Designing a minibinder against a Nudix hydrolase domain-containing protein

Target sequence: MSIDRSRIRVKAMLIAPNAAGSAHAVSLNVPTAENPNGFHRLIGGSVEHGETHRAAIEREVAEELSATIGDLRYLGVVENIFRYEGEAGHEIVFVYTGRLDPEPAEAGATLTESNGEIVPVVWRSFADDGEALPLYPAGAMELFRLEGAQPAP

Starting binder, the first reference: DEEEDDEEDEAEEAALAGQNTPETLAITLLWIAFFLQQIANGNQLSPRQIRVFRRQIRRYRRLVQ

Modelled complex:
């Protein structure tokens, strides 16, 4: 089934810190012409018809990782306008943060996408020192950092 | 069909021509090992994953020559 590339898609995605707050869980995605060494992507997926974006992120995490989300908080929305395998893409992404339970293993963790593909899950440092792989969607980490930088009342 | 695969491989190879680093080799080996592990586990690779797997094998051969 081909996707209508002229349509804007709606996604919900998660920034999932580890207990130490030093890194967050991301999917490691296959190399493409645009990213020949691959890329990292936040955990998440499409918001289905009749579903709130909060319900969507809970469902996606349960389906992909057999996990629940502790301390789930909404951070905001980003526009993700990109190219993938030569095709234009346009997504509106509702971004959350929360703790995965169970937490993915440090090595060998995977998730199962809705199409049945099994992909690695890895921990991406918040420090980003020396990380060569881009993180998608762009702008989501800015939302996370802005929440953490809010002045005290 | 084969020509499209070759064009994709050539674009990927050109993007990496100046990036013969330990990190590039490590990433290539990571994907080869991952796909081999999926096959060993009895999981089927999608057609896209098969194309990627073949590209990583060719990339590995290039990097070690």
């Amino acid at each position: 089934m081909s996707i209508d590339r002229s349509r804007i898609r709606v996604k919900a995605m998660l920034i999932a810190p580890n207990a130490a707050g030093s890194a967050h869980a991301v999917s490691l995605n296959v190399p493409t012409a645009e990213n020949p060494n691959g890329f990292h992507r936040l955990i998440g997926g499409s918001v289905e018809h009749g579903e709130t974006h909060r319900a969507a992120i809970e469902r996606e995490v349960a389906e992909e990782l057999s996990a629940t989300i502790g301390d789930l908080r909404y951070l905001g929305v980003v526009e993700n306008i990109f190219r993938y395998e030569g095709e234009a893409g346009h997504e509106i992404v509702f971004v959350y943060t929360g703790r995965l339970d169970p937490e993915p293993a440090e090595a060998g963790a995977t998730l199962t996408e809705s199409n049945g593909e099994i992909v690695p899950v890895v921990w991406r440092s918040f420090a980003d020192d020396g990380e060569a792989l881009p993180l998608y969607p762009a702008g989501a980490m800015e939302l996370f950092r802005l929440e953490g930088a809010q002045p005290a009342p | 069909d084969e020509e499209e695969d070759d064009e994709e491989d050539e674009a990927e190879e050109a993007a990496l021509a100046g990036q013969n680093t330990p990190e590039t080799l490590a990433i290539t080996l990571l994907w080869i090992a991952f796909f081999l592990q999926q096959i060993a586990n009895g999981n089927q690779l999608s057609p896209r994953q098969i194309r990627v797997f073949r590209r990583q094998i060719r990339r590995y051969r290039r990097l070690v020559q």

All structures and outcomes here are computed predictions, and none has been tested experimentally.

1. Should the binder mutant W31L/S46Y bind the target worse than the reference? Result: Yes, it is predicted to bind far worse. In the reference, W31 on helix 2 rests against target L28, N29, V30, P31 and P120, while loop residue S46 hydrogen-bonds to target E117. The mutant cannot be placed reliably on the target. Leucine probably cannot cover the broad patch that tryptophan does, though the bulky tyrosine may share the blame.

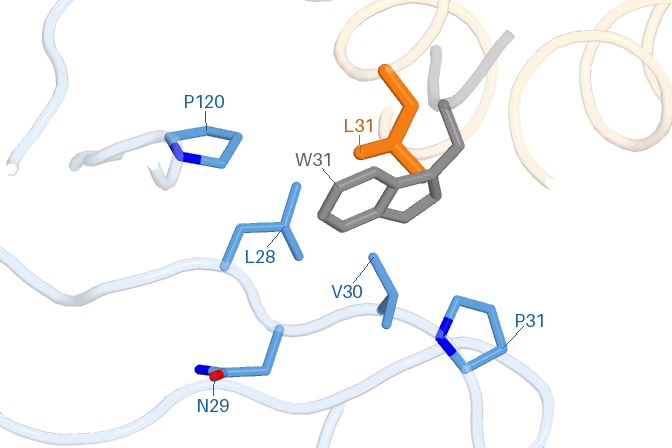
Binder edit W31L beside target L28, N29, V30, P31 and P120, with the old side chain gray, the new one orange and target residues blue. Only one of the repeated predictions is pictured each time, with dashes for its possible hydrogen bonds; the text follows the consensus of the predictions, so the two can differ.

2. Does the E23K/I27M mutant show enhanced predicted affinity over the reference? Result: Yes, predicted affinity is enhanced, and this becomes the new reference. On helix 2, binder E23 has no steady partner, whereas K23 hydrogen-bonds to the backbone of target E131. Binder M27 keeps isoleucine's contact with target N37 and also reaches L28. Lysine's donor group, methionine's flexible reach or both could account for the gain.

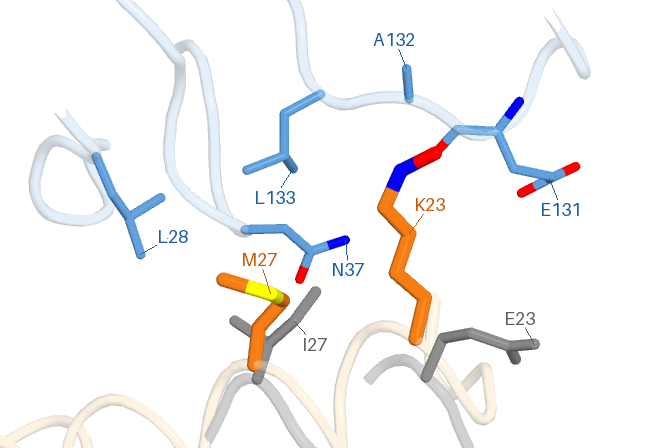
Binder edits I27M and E23K with target L28, N37, E131, A132 and L133.

3. Assume F35Y and R59F are introduced. Is binding predicted to drop? Result: Yes, it is predicted to drop sharply. On helix 3, binder R59 donates a hydrogen bond to the backbone of target P36, which phenylalanine cannot do. Binder F35 grazes target V30, but Y35 finds no steady partner. The binder shifts, and its L16, K23 and M27 lose contacts with target P36, E131 and N37 respectively. Arginine may help hold the binder in position.

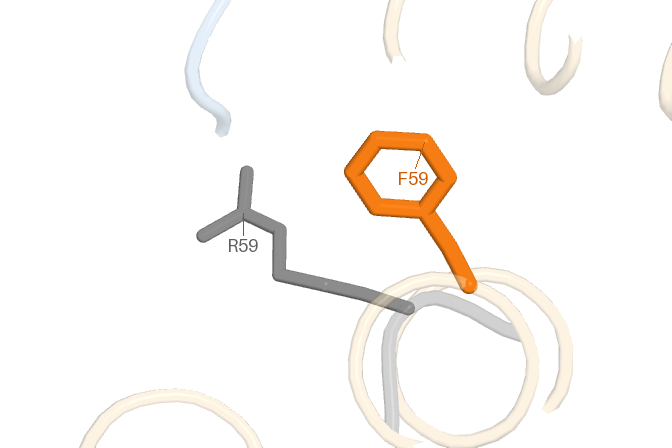
Binder edit R59F, with the old binder laid onto the new pose.

4. Do Q19A, Q49D and R59N strengthen the binder's modelled hold on the target? Result: No, predicted binding gets much weaker. Binder Q49 lies against target E117 and hydrogen-bonds to the backbone of I118. Aspartate instead brings a negative charge close to that glutamate, which probably repels it. Binder N59 loses the bond to target P36, and position 19 has no lasting contact either way. New contacts from binder E12 and R55 to target P31 apparently fail to compensate.

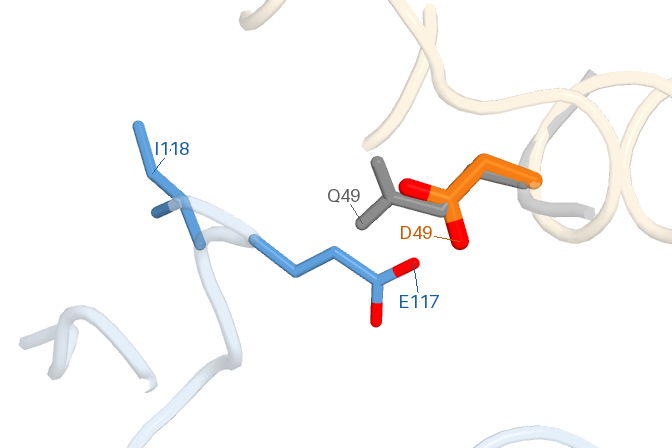
Binder edit Q49D with target E117 and I118.

5. How should we categorise M27L/L30M/R59N: predicted to enhance affinity, reduce it or leave it unchanged? Result: It is predicted to be affinity-reducing. Binder L27 keeps target N37 but loses L28, which binder position 30 touches before and after. The shorter N59 again misses the backbone of target P36, although binder R55 gains a bond to that of target P31. Either loss could matter.

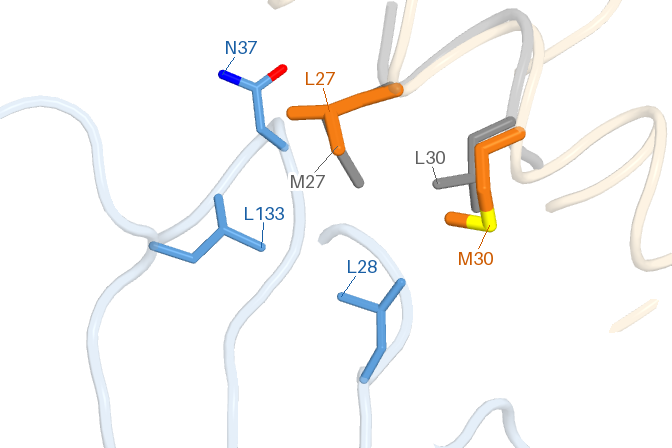
Binder edits M27L and L30M with target L28, N37 and L133.

6. Should the M27S/R48N/Q56M mutant bind worse than the reference? Result: No, it is predicted to bind better, and all three edits join the reference. Binder S27 gives up target L28 but stays against N37, hydrogen-bonding to its backbone. Binder M56 settles onto target P31, which glutamine only brushes, and binder R55 bonds to that proline's backbone. Methionine plausibly suits the nonpolar ring. Together these gains seem to outweigh the salt bridge to target E117 that R48N removes.

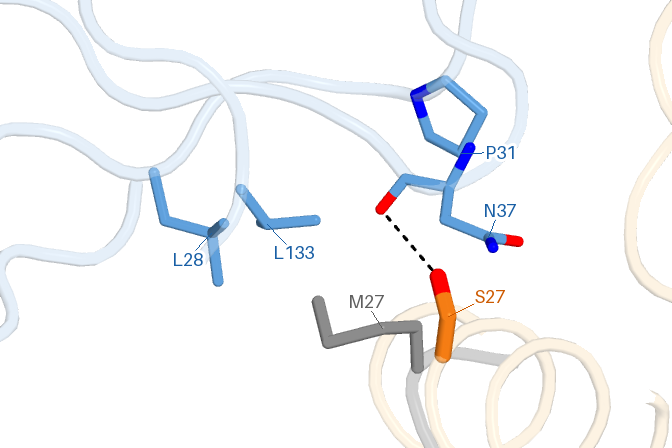
Binder edit M27S with target L28, P31, N37 and L133.

7. Does A15L/T24S/F34M show enhanced predicted affinity over the reference? Result: No, predicted affinity is diminished. Binder F34 covers target T110, I118, V119 and P120, and methionine leaves this largely nonpolar patch for target L28. Binder L15 loses alanine's contact with target P36, and S24 loses threonine's hydrogen bond to target N37. Each edit gives something up and neighbouring contacts rearrange, so no single cause stands out.

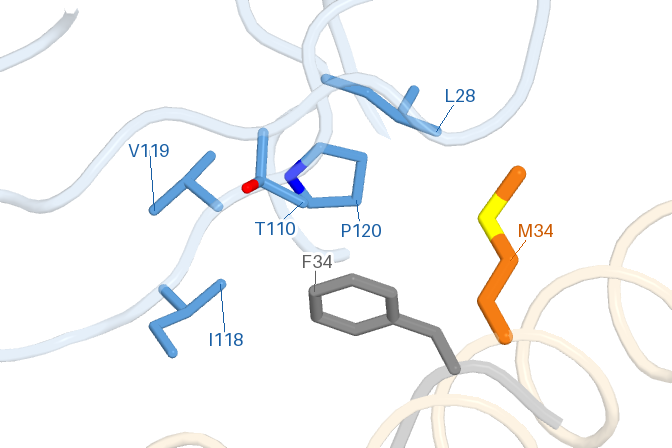
Binder edit F34M with target L28, T110, I118, V119 and P120.

8. Suppose S27M, N48K and I50R are introduced. Is binding predicted to drop? Result: No, it is predicted to stay about level, and the reference stands. Binder M27 regains target L28 at the cost of serine's backbone bond to target N37. Binder K48 only skims the target, and position 50 has no steady contact. Nearby, binder W31 gains a hydrogen bond to target N37 as binder T24 loses one. Position 27 appears to accept either packing or hydrogen bonding.

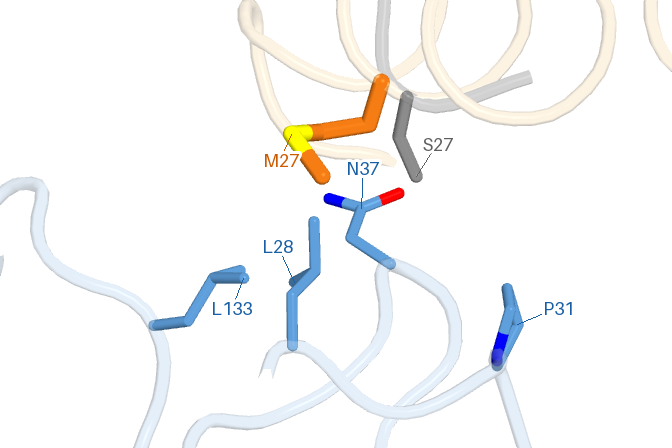
Binder edit S27M with target L28, P31, N37 and L133.

9. Do E12I and Q49S strengthen the binder's modelled grip? Result: No, predicted binding gets weaker. On helix 1, binder I12 adds a contact with target A33. Binder S49 hydrogen-bonds to target E117 but loses glutamine's packing there and its bond to the I118 backbone. Binder S46 also stops packing against target E117. Serine may be too short to do glutamine's job, although E12I could carry its own cost.

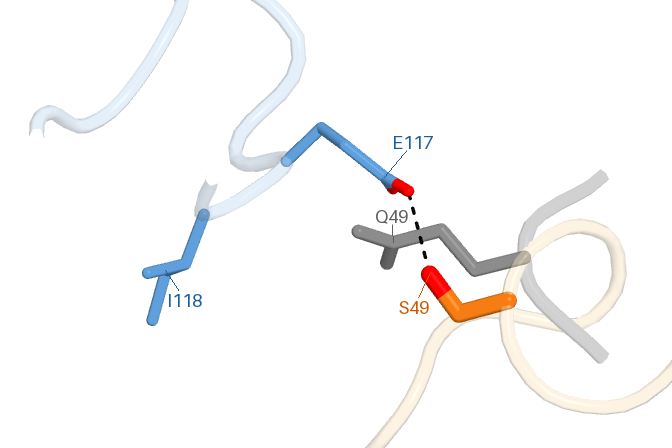
Binder edit Q49S with target E117 and I118.

10. Is E12I/A17L expected to be affinity-enhancing, affinity-reducing or affinity-neutral? Result: It is predicted to be strongly affinity-reducing. Neither binder E12 nor loop residue A17 steadily touches the target in the reference, yet the mutant has no dependable bound arrangement. The contacts do not explain this outcome.

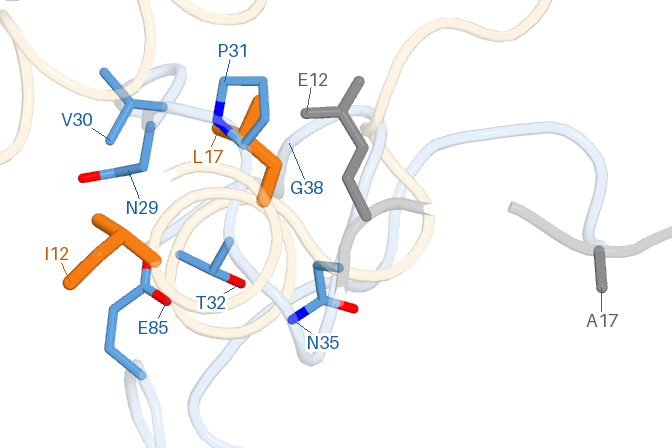
Binder edits A17L and E12I laid onto the reference pose, near target N29, V30, P31, T32 and E85.

11. Should the A15V/F34Y/N43I mutant bind worse than the reference? Result: Yes, it is predicted to bind worse. Binder V15 and I43 preserve the contacts with target P36 and I118 respectively. Binder Y34, however, retains only target P120 from phenylalanine's patch, and binder L30 and W31 lose some packing too. The added hydroxyl may fit poorly on this nonpolar surface. New polar contacts, including a salt bridge from binder R51 to target E85, do not appear to make up the difference.

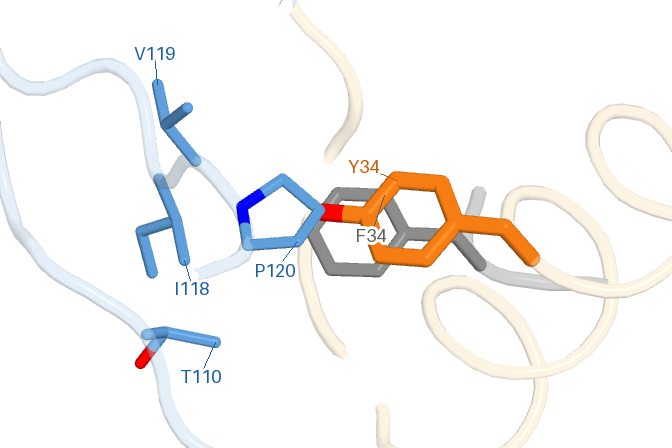
Binder edit F34Y with target T110, I118, V119 and P120.

12. Does S27N/W31S/F34M show enhanced predicted affinity over the reference? Result: No, predicted affinity is greatly diminished, and where the mutant would sit is uncertain. The edits replace the serine that bonds to target N37 and both aromatic rings that cover the surface around target L28 and P120. Losing so much nonpolar packing is a likely cause, though no edit is isolated.

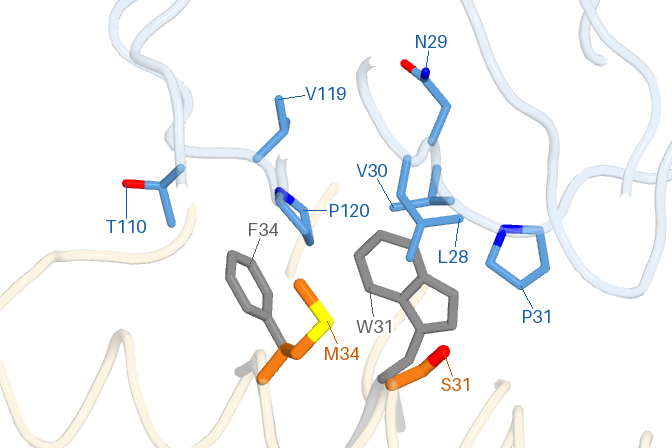
Binder edits F34M and W31S laid onto the reference pose, near target L28, V30, P31, T110 and P120.

13. Assume Q38E, N43K and V52T are introduced. Is binding predicted to drop? Result: Yes, it is predicted to drop steeply. Binder K43 loses asparagine's contact with target I118, while binder E38 presses against that isoleucine, which glutamine only grazes. Binder T52 still touches target V30, but with a hydroxyl replacing a methyl. Placing charged or polar groups against nonpolar side chains may cost them favorable contact with water.

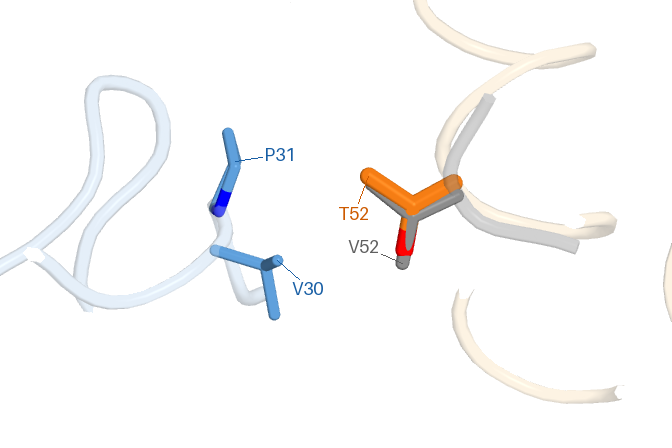
Binder edit V52T with target V30 and P31.

14. Do E8L and E12I strengthen the binder's modelled hold? Result: No, predicted binding gets weaker. Neither binder glutamate has a steady partner, whereas L8 meets target E85 and I12 meets target T32 and A33. Meanwhile, binder T24 loses its hydrogen bond to target N37, which may contribute. Added contacts do not guarantee a better prediction.

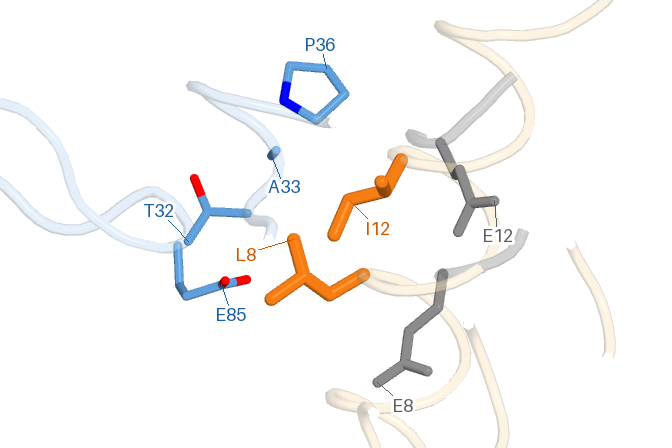
Binder edits E12I and E8L with target T32, A33, P36 and E85.

15. Which prediction fits L16A/F34I/Q49Y: affinity-enhancing, affinity-reducing or affinity-neutral? Result: It is predicted to be roughly affinity-neutral, so the reference stays. Binder A16 scarcely reaches target P36, where leucine packs, and binder I34 keeps only target P120. Binder Y49 preserves glutamine's contact with target E117 and its bond to the I118 backbone, while adding V30. This extra packing, along with that of binder F35 on target V30, may offset the losses.

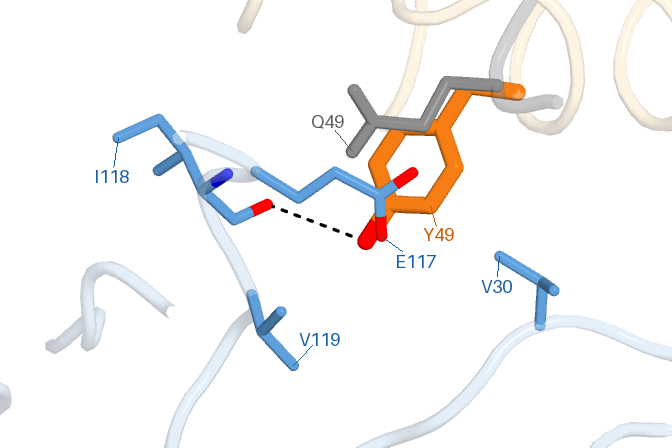
Binder edit Q49Y with target V30, E117, I118 and V119.

16. Should the F35I/N48Y/M56Y mutant bind worse than the reference? Result: Yes, it is predicted to bind far worse. In the reference, binder F35 brushes target V30, binder N48 brushes target V30, Y84 and E117, and binder M56 rests on target P31. No trustworthy placement emerges for the mutant, so crowding by the two tyrosines is only a possibility.

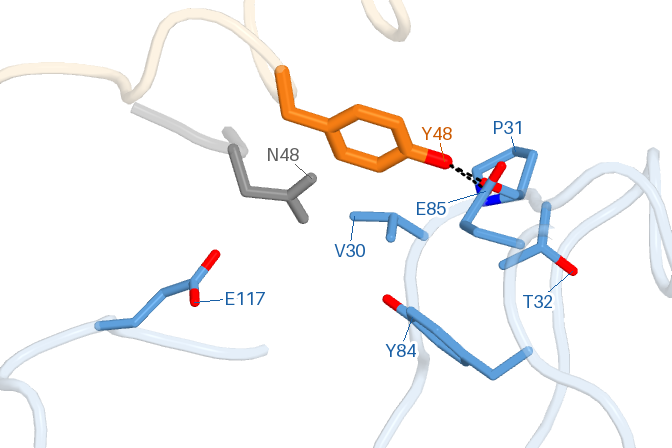
Binder edit N48Y with target V30, P31, T32, Y84, E85 and E117.

The best design overall is mutant 6, which is predicted to bind far better than the start and differs from it by E23K, I27S, R48N and Q56M.

Final sequence: DEEEDDEEDEAEEAALAGQNTPKTLASTLLWIAFFLQQIANGNQLSPNQIRVFRRMIRRYRRLVQ

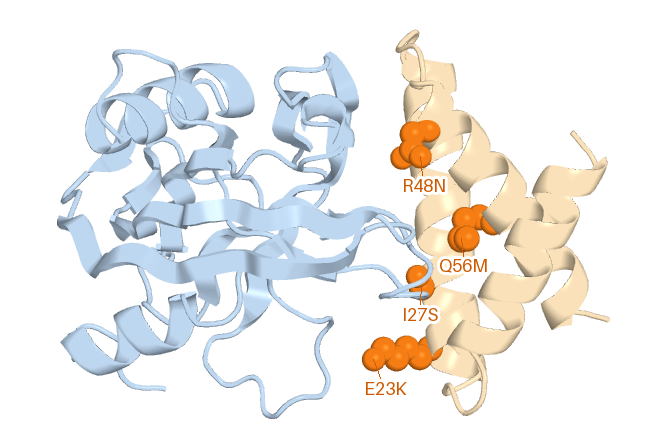
The final complex, with the target pale blue, the binder pale orange and side chains that differ from the start shown as orange spheres.

What, then, does this target want? The predictions favor a nonpolar centre on binder helix 2: W31 across target L28 to P31 and P120, L30 on target L28, and F34 on target T110 and I118 to P120. Isoleucine at binder position 34 breaks even in a mutant that also carries Q49Y. Around this centre, they favor nonpolar side chains at binder 52 and 56, facing target V30 and P31, with binder A15 and L16 against target P36 and binder N43 against target I118.

Many of the favored hydrogen bonds go to the target's backbone: binder K23 to target E131, S27 to target N37, Q49 to target I118, R55 to target P31 and R59 to target P36. Binder T24 and S46 add bonds to target N37 and E117. Methionine at binder 27 and tyrosine at 49 look acceptable, and the salt bridge from binder 48 seems dispensable.

Because the edits come in groups, each warning is an inference. The predictions favor designs that avoid shrinking binder W31, replacing R59, putting a short or acidic side chain at 49, adding polar groups against the target's nonpolar patches, or swapping binder E12 for isoleucine.